# Nanobody design against a LytR/AlgR family transcriptional regulator from Eubacteriales

Target sequence: MKLICREGDVNLTKDNFVYAESELHYVSIWVLENDALQKYSLRITLDGLEKQITVSDIWRIHKSFLVNATYVKAIRRYGVNLTTGNILSVSRAKYNAIQQKYTEYNRKICK

Starting nanobody, numbered sequentially along the chain: DVQLVESGGGLVQPGGSLRLSCAASESLSKYAMMAWYRQGPGEQRELVAVIRPGIPPNYADSVKGRFTISRDNAKNMVYLLMSNLRPEDTAVYYCNRYNGTPWGQGTQVTVSS

Backbone model:
């Protein structure tokens, strides 16, 4: 999935997309490149990005965050811990649903 | 496009050990999840092991602590160490990114007395 961003063009894949964060008038997309997170910015809503993203297992955990389940390490009350070290807020209303998604996701991998 | 080449298969006696190797044509660091699959005669390809950074590997119940997946990004290699092999482990083994395509030719493992 190719995106034209302020910082340049990026091809999003199920491997390199880590999370997206909404800002006032744009979305920041955090992409794993050379073992480091790189920021790419779009003038789009998070809702609009969510509809466009075709990679699998992308979760809306908060009004301000989309996360790739691949990078989720743990779901905690204070937030979603990523394998990259980031901790993202999870909405109180979404917490139980995201826990259920994570349990099912891990069951599919583990059998 | 990455090319993945499996090797290290062969004929081994029950109870034996074997190490499979998967060589990549480019850096594996861009793939978050790498996996080993296997396909027995007349069967569907099944997931054997998955490795993710920062999380312990996942294994199919059928390999119950007998198999170990590892990766060496510096060498662009993924490995599957198989111990205490059984006849039902006989299959062609494939390496890929988790839910990836296309498939390589695989490496045949035959466990027979």
């Amino acid at each position: 999935m190719k995106l034209i961003c302020r910082e340049g063009d990026v091809n999003l894949t199920k491997d390199n997309f880590v999370y997206a964060e909404s800002e006032l008038h744009y979305v920041s997309i955090w992409v794993l490149e050379n073992d480091a997170l790189q920021k790419y910015s779009l003038r789009i809503t998070l809702d609009g990005l969510e509809k466009q993203i075709t990679v699998s297992d992308i979760w809306r955990i908060h009004k301000s965050f989309l996360v790739n389940a691949t990078y989720v390490k743990a779901i905690r009350r204070y937030g979603v811990n990523l394998t990259t070290g980031n901790i993202l807020s999870v909405s109180r209303a979404k917490y139980n649903a995201i826990q259920q998604k994570y349990t099912e996701y891990n069951r599919k991998i583990c059998k | 496009d990455v090319q993945l080449v499996e090797s290290g298969g062969g004929l081994v006696q029950p109870g034996g050990s074997l190490r499979l190797s998967c060589a990549a044509s480019e850096s594996l660091s861009k793939y978050a999840m790498m996996a080993w699959y296997r396909q027995g005669p007349g069967e569907q390809r099944e997931l054997v092991a998955v490795i993710r950074p920062g999380i312990p590997p996942n294994y199919a119940d059928s390999v119950k602590g007998r198999f170990t997946i590892s990766r060496d990004n510096a060498k662009n290699m993924v490995y599957l160490l198989m111990s205490n092999l059984r006849p039902e482990d006989t299959a062609v083994y494939y390496c890929n990114r988790y839910n990836g395509t296309p498939w390589g030719q695989g490496t045949q493992v035959t466990v027979s007395s």

Every structure and binding outcome here is a prediction, with nothing measured in the lab.

## Step 1: Y31N and R52S

Swapping Y31N in CDR1 and R52S in CDR2 is predicted to be very harmful. In the starting nanobody, Y31 rests against target D15, while R52 hydrogen-bonds to target N106 and lies along I109. Both replacements are much shorter, and the variant has no reliable placement. Either loss could be responsible.

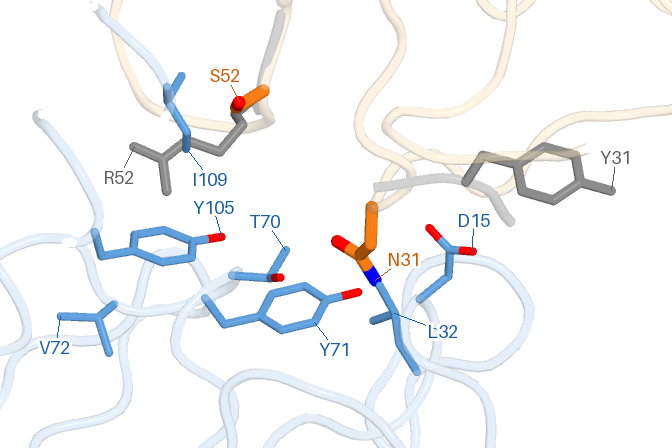
Y31N and R52S laid onto the earlier pose near target D15, Y71 and I109, with old side chains gray, new ones orange and target residues blue. The close-ups each come from a single predicted structure, whose polar contacts are dashed; the text counts only contacts that most of the models share.

## Step 2: N58Q

N58Q, in CDR2, scores below the starting design. N58 sits against target I109 and C110. Glutamine carries the same amide one carbon farther out, yet the model can no longer place the binder with confidence, so the amide may fit poorly at that reach.

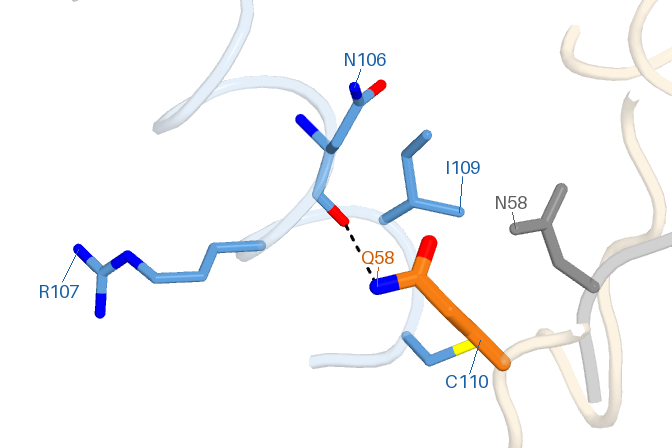
N58Q beside target N106, I109 and C110.

## Step 3: N99Q

The CDR3 swap N99Q is predicted to strengthen binding, and the variant becomes the current lead. N99 makes a backbone hydrogen bond with target K14, whereas Q99 only grazes that lysine. The contacts do not explain the gain.

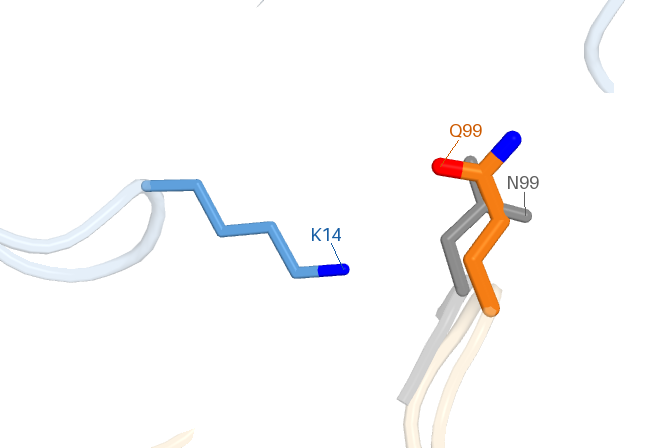
N99Q beside target K14.

## Step 4: A32W and G54A

Together, A32W in CDR1 and G54A in CDR2 score far below the current lead. Binder A32 nestles against target D15 and makes a backbone hydrogen bond to it, while G54 brushes target T83. No dependable pose remains. Tryptophan may be too bulky here, though losing glycine's flexibility could also matter.

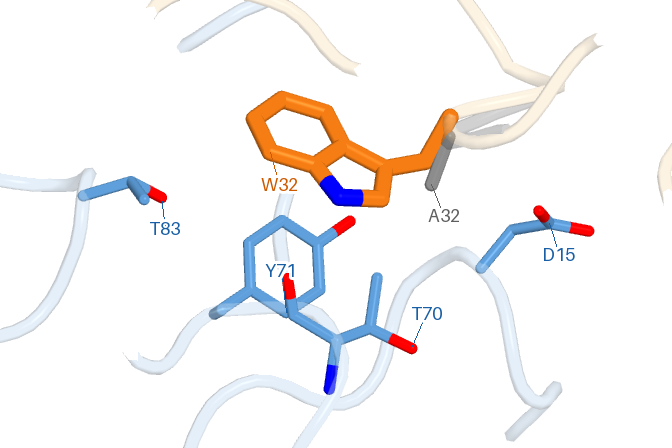
A32W laid onto the earlier pose among target D15, T70, Y71 and T83.

## Step 5: P53H

P53H, in CDR2, is inferior by the score. The proline ring lies against target T70 and Y71, but histidine only skims T83. Binder S29 gains a hydrogen bond to target D35, A32 moves from D15 to Y71, and I55 reaches T83, while R52 leaves I109. These gains apparently fail to offset the lost packing.

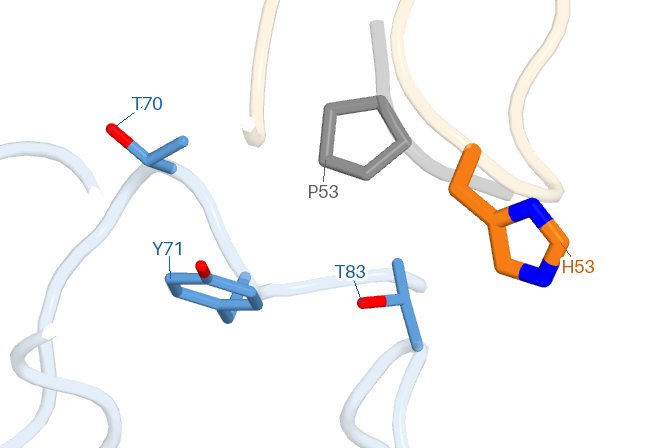
P53H with target T70, Y71 and T83.

## Step 6: R52L

R52L is predicted to weaken binding sharply. Leucine keeps some of the hydrocarbon that this CDR2 arginine lays on target I109, but cannot hydrogen-bond to N106. The binder's placement becomes uncertain, suggesting that arginine's reach and polar tip help fix it against the target helix.

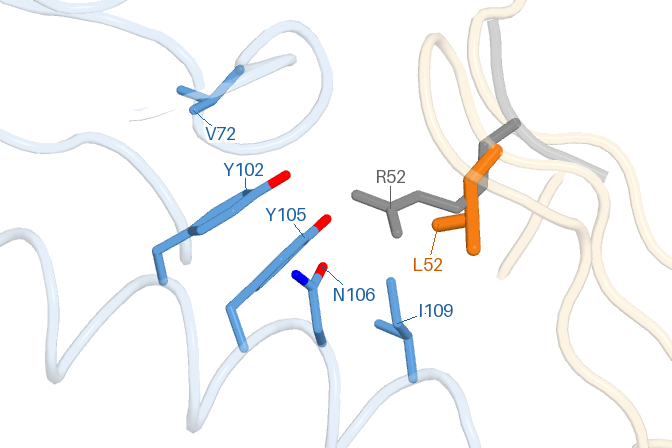
R52L near target Y105, N106 and I109.

## Step 7: S29G

With S29G in CDR1, the design scores far above the current lead and replaces it. Residue 29 hardly meets target D35 before or after, but its neighbors shift. Binder K30 now leans on D35 and makes a backbone hydrogen bond to it, and Y31 settles on target L32. Meanwhile A32 releases D15 and R52 comes off I109. Glycine probably lets the loop adopt a shape that serine disfavors.

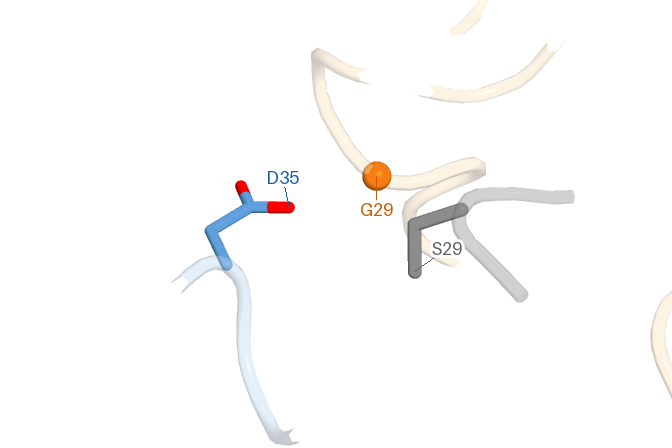
S29G beside target D35.

## Step 8: I55V and R97L

Pairing I55V in CDR2 with R97L in CDR3 is predicted to be harmful. I55 spans target K73 and T83, while the shorter valine keeps only K73. Binder Y31 also loses target Y71, and P53 loses T83. Residue 97 is marginal to target D15 either way, although leucine removes a positive charge near that acid. The two effects cannot be separated.

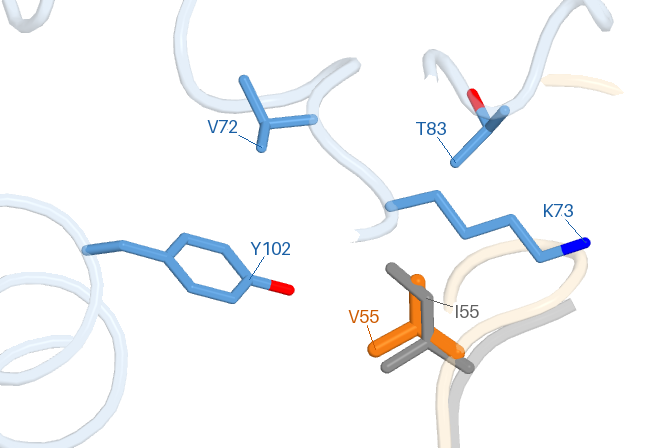
I55V near target K73 and T83.

## Step 9: P53H and N58M

The CDR2 pair P53H and N58M is superior by the score and becomes the current lead. Histidine loosens proline's contact with target T83, while methionine trades asparagine's contacts with I109 and C110 for packing on N106. A flexible, nonpolar chain may suit that helix surface better than an amide. Since P53H scored poorly alone, crediting methionine is tempting, but that test preceded S29G, and N58M is not tested by itself.

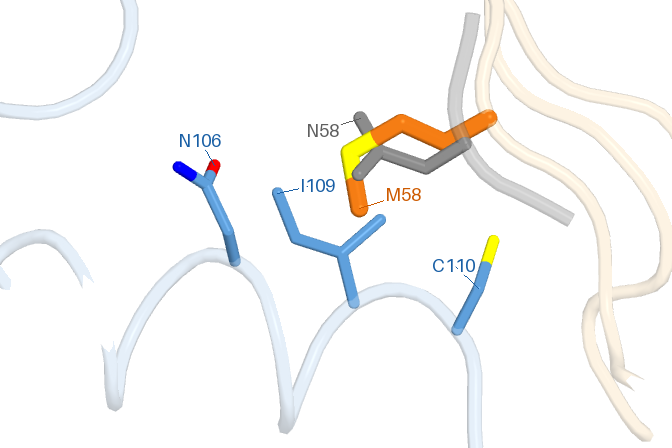
N58M beside target N106, I109 and C110.

## Step 10: G29H and Y59E

G29H in CDR1 plus Y59E in CDR2 is predicted to weaken binding greatly. Histidine presses on target D35, which glycine only brushes, but binder K30 loses its backbone bond there and Y31 leaves L32 and D35. Binder A32 gains target T70 and Y71, and M58 gains C110. Residue 59 stays peripheral to C110. The displaced CDR1 is a plausible cause, though the new negative charge may contribute.

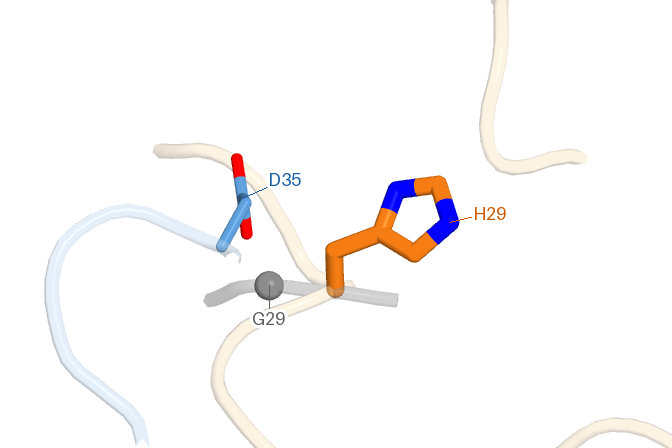
G29H beside target D35.

## Step 11: G29S and Y31S

Two CDR1 swaps, G29S and Y31S, put the design far below the current lead. Y31 covers target L32, D35, T83 and T84. S31 instead contacts Y71 and T84, with a backbone hydrogen bond to T83, while S29 touches L32 and hydrogen-bonds to D35. Binder I55 loses T83, and the backbone bond with target K14 passes from Y98 to Q99. The new polar contacts seem a poor exchange for the ring and the glycine.

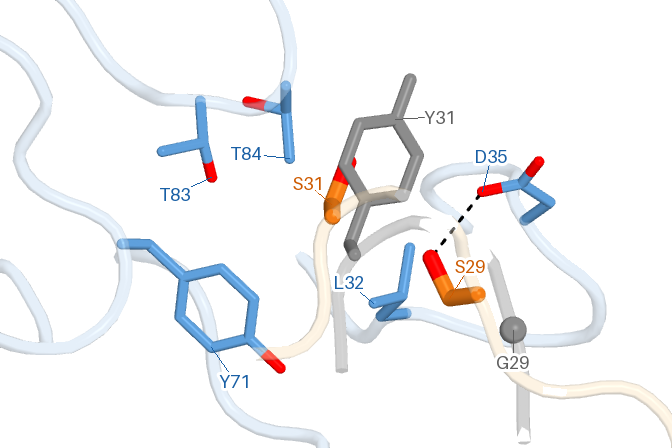
G29S and Y31S among target L32, D35, Y71, T83 and T84.

## Step 12: Y98E

Y98E, in CDR3, is predicted to be severely harmful. Y98 lies on target I109 and makes a backbone hydrogen bond with K14. Glutamate still touches K14 but loses both of those interactions, and binder M33 also comes off I109. A nearby opposite charge apparently cannot replace aromatic cover over a hydrophobic side chain.

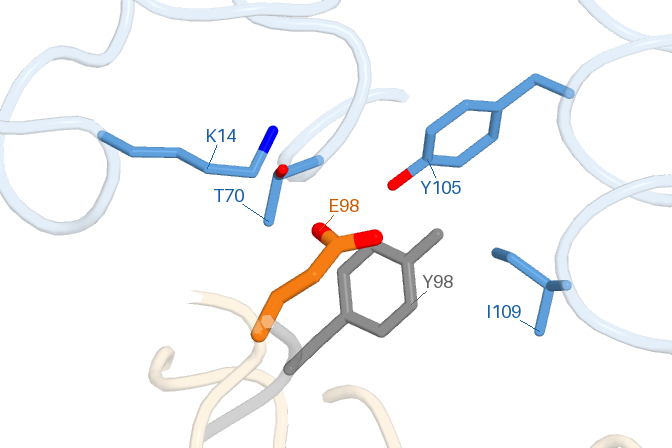
Y98E near target K14 and I109.

## Step 13: I55L

I55L is predicted to be harmless, and the current lead stays. Leucine keeps this CDR2 position against target K73 but gives up T83. That contact therefore looks dispensable, so its loss alone is unlikely to explain step 8.

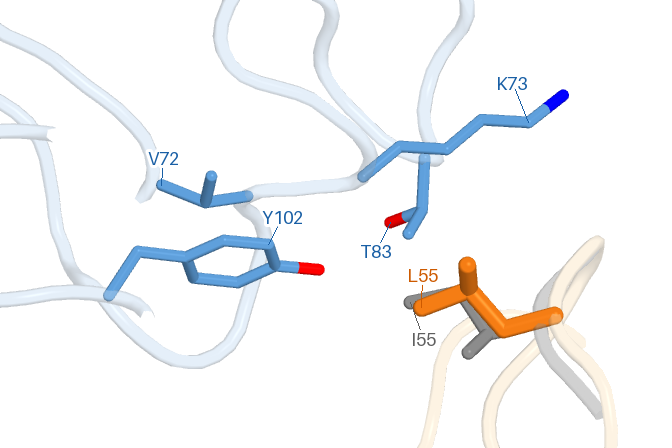
I55L near target K73 and T83.

## Step 14: K30H

K30H, in CDR1, scores level with the current lead and is not carried forward. Histidine retains the backbone hydrogen bond to target D35 and adds packing and side-chain hydrogen bonding there. The additions bring no evident benefit, suggesting that backbone placement matters more than side-chain identity.

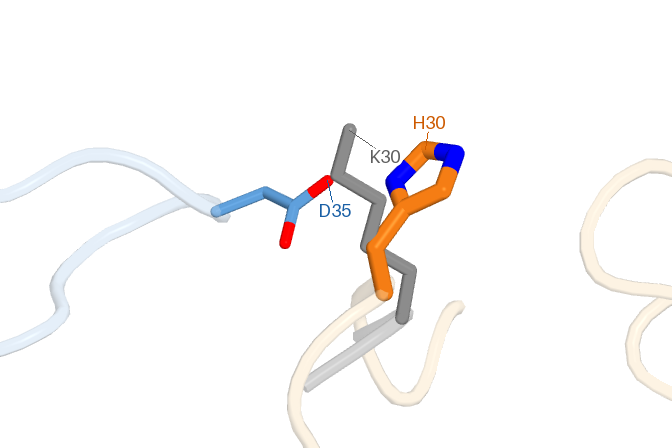
K30H beside target D35.

## Step 15: R52L and H53Q

Combining R52L and H53Q in CDR2 is inferior by the score. The binder takes a different pose, with L52 against target K73 and T83 and arginine's hydrogen bond to N106 gone. Q53 finds no lasting partner, where histidine grazed T83. As in step 6, arginine appears to help orient the binder, although H53Q may share responsibility.

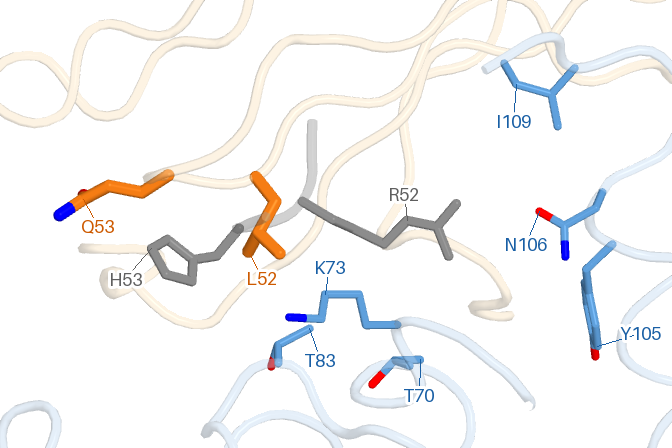
R52L and H53Q with target K73, T83, N106 and I109.

## Step 16: Y31F

Y31F leaves the score essentially unchanged, so the current lead keeps its tyrosine. Phenylalanine covers the same target patch of L32, D35, T83 and T84. The ring seems to do the work at this CDR1 position, with little need for the hydroxyl.

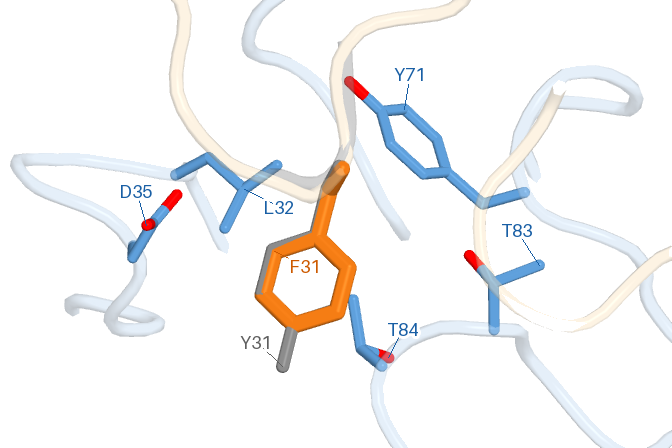
Y31F with target L32, D35, T83 and T84.

## Step 17: Y31R

Y31R is predicted to weaken binding drastically. Arginine might in principle pair with target D35, but the model finds no convincing pose. A flexible, charged chain is probably a poor substitute for a flat ring spread across L32, D35, T83 and T84.

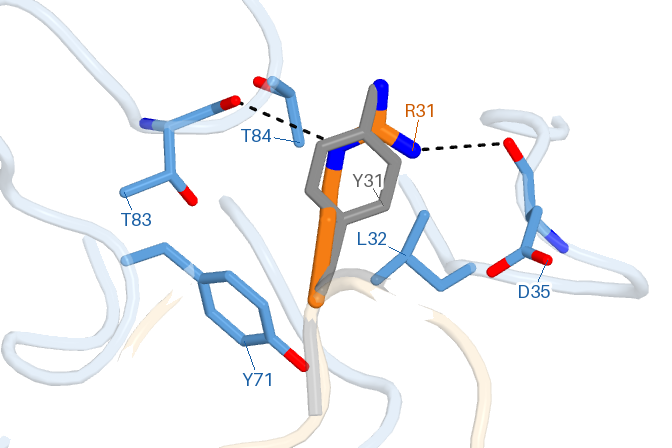
Y31R near target L32, D35, T83 and T84.

## Step 18: G29A

G29A scores far below the current lead. Alanine itself scarcely reaches target L32 and D35, yet binder K30 loses its backbone bond to D35, and Y31 slides from L32 and D35 to D15. Binder A32 moves against target T70 and Y71. A single methyl group undoes the arrangement from step 7, supporting the idea that CDR1 needs glycine's backbone freedom.

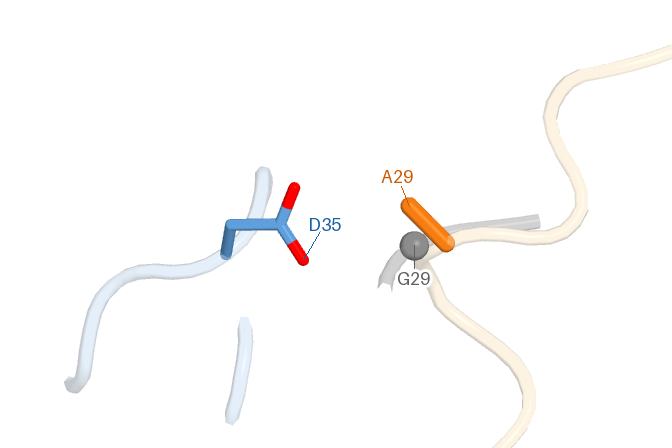
G29A beside target D35.

## Step 19: M33A and M58N

M33A in CDR1 with M58N in CDR2 is predicted to be harmful. M33 bridges target T70 and I109, whereas alanine only just reaches T70. Residue 58 leaves N106 and returns to I109. Losing nonpolar surface is a reasonable explanation, but neither methionine can be singled out.

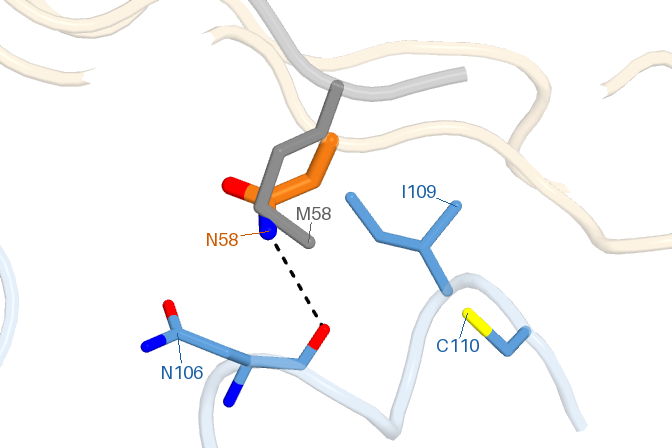
M58N beside target N106, I109 and C110.

## The final design

The best design is the one from step 9, carrying S29G, P53H, N58M and N99Q. It scores far above the start, and its interface is modelled with confidence.

Final sequence: DVQLVESGGGLVQPGGSLRLSCAASESLGKYAMMAWYRQGPGEQRELVAVIRHGIPPMYADSVKGRFTISRDNAKNMVYLLMSNLRPEDTAVYYCNRYQGTPWGQGTQVTVSS

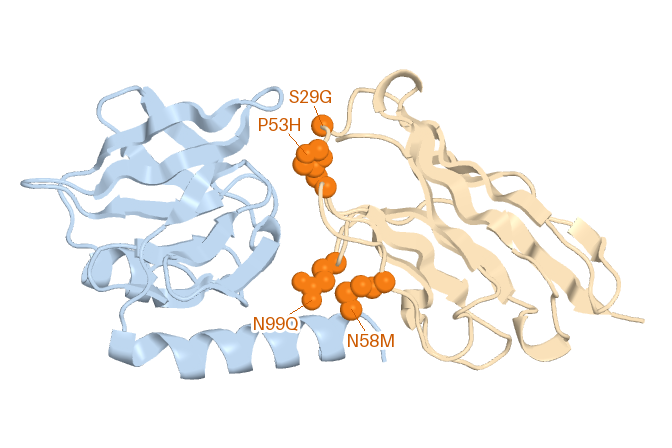
The whole final complex, with the target pale blue, the binder pale orange and side chains that differ from the start as orange spheres.

## What this target wants from a binder

In CDR1, the predictions favor glycine at 29 and an aromatic ring at 31, either tyrosine or phenylalanine, covering target L32, D35, T83 and T84. Between them, lysine or histidine at 30 can supply the backbone bond to D35.

Target I109 draws nonpolar cover from binder M33, V50, Y98 and framework L47. Nearby, the models favor R52 hydrogen-bonding to target N106, with M58 against the same residue, although methionine's benefit is seen only alongside H53. Isoleucine or leucine at 55 suits target K73. Backbone bonds from binder Y98 to target K14 and from framework D61 to K111, plus R97 against D15, complete the interface. Glutamine is preferred to asparagine at 99, for reasons that remain unclear.

The predictions argue against even a small side chain at 29, arginine or small polar residues at 31, shortening R52, glutamine at 58 and glutamate at 98. They also give no support to extra hydrogen bonds bought at the expense of loop shape or aromatic packing.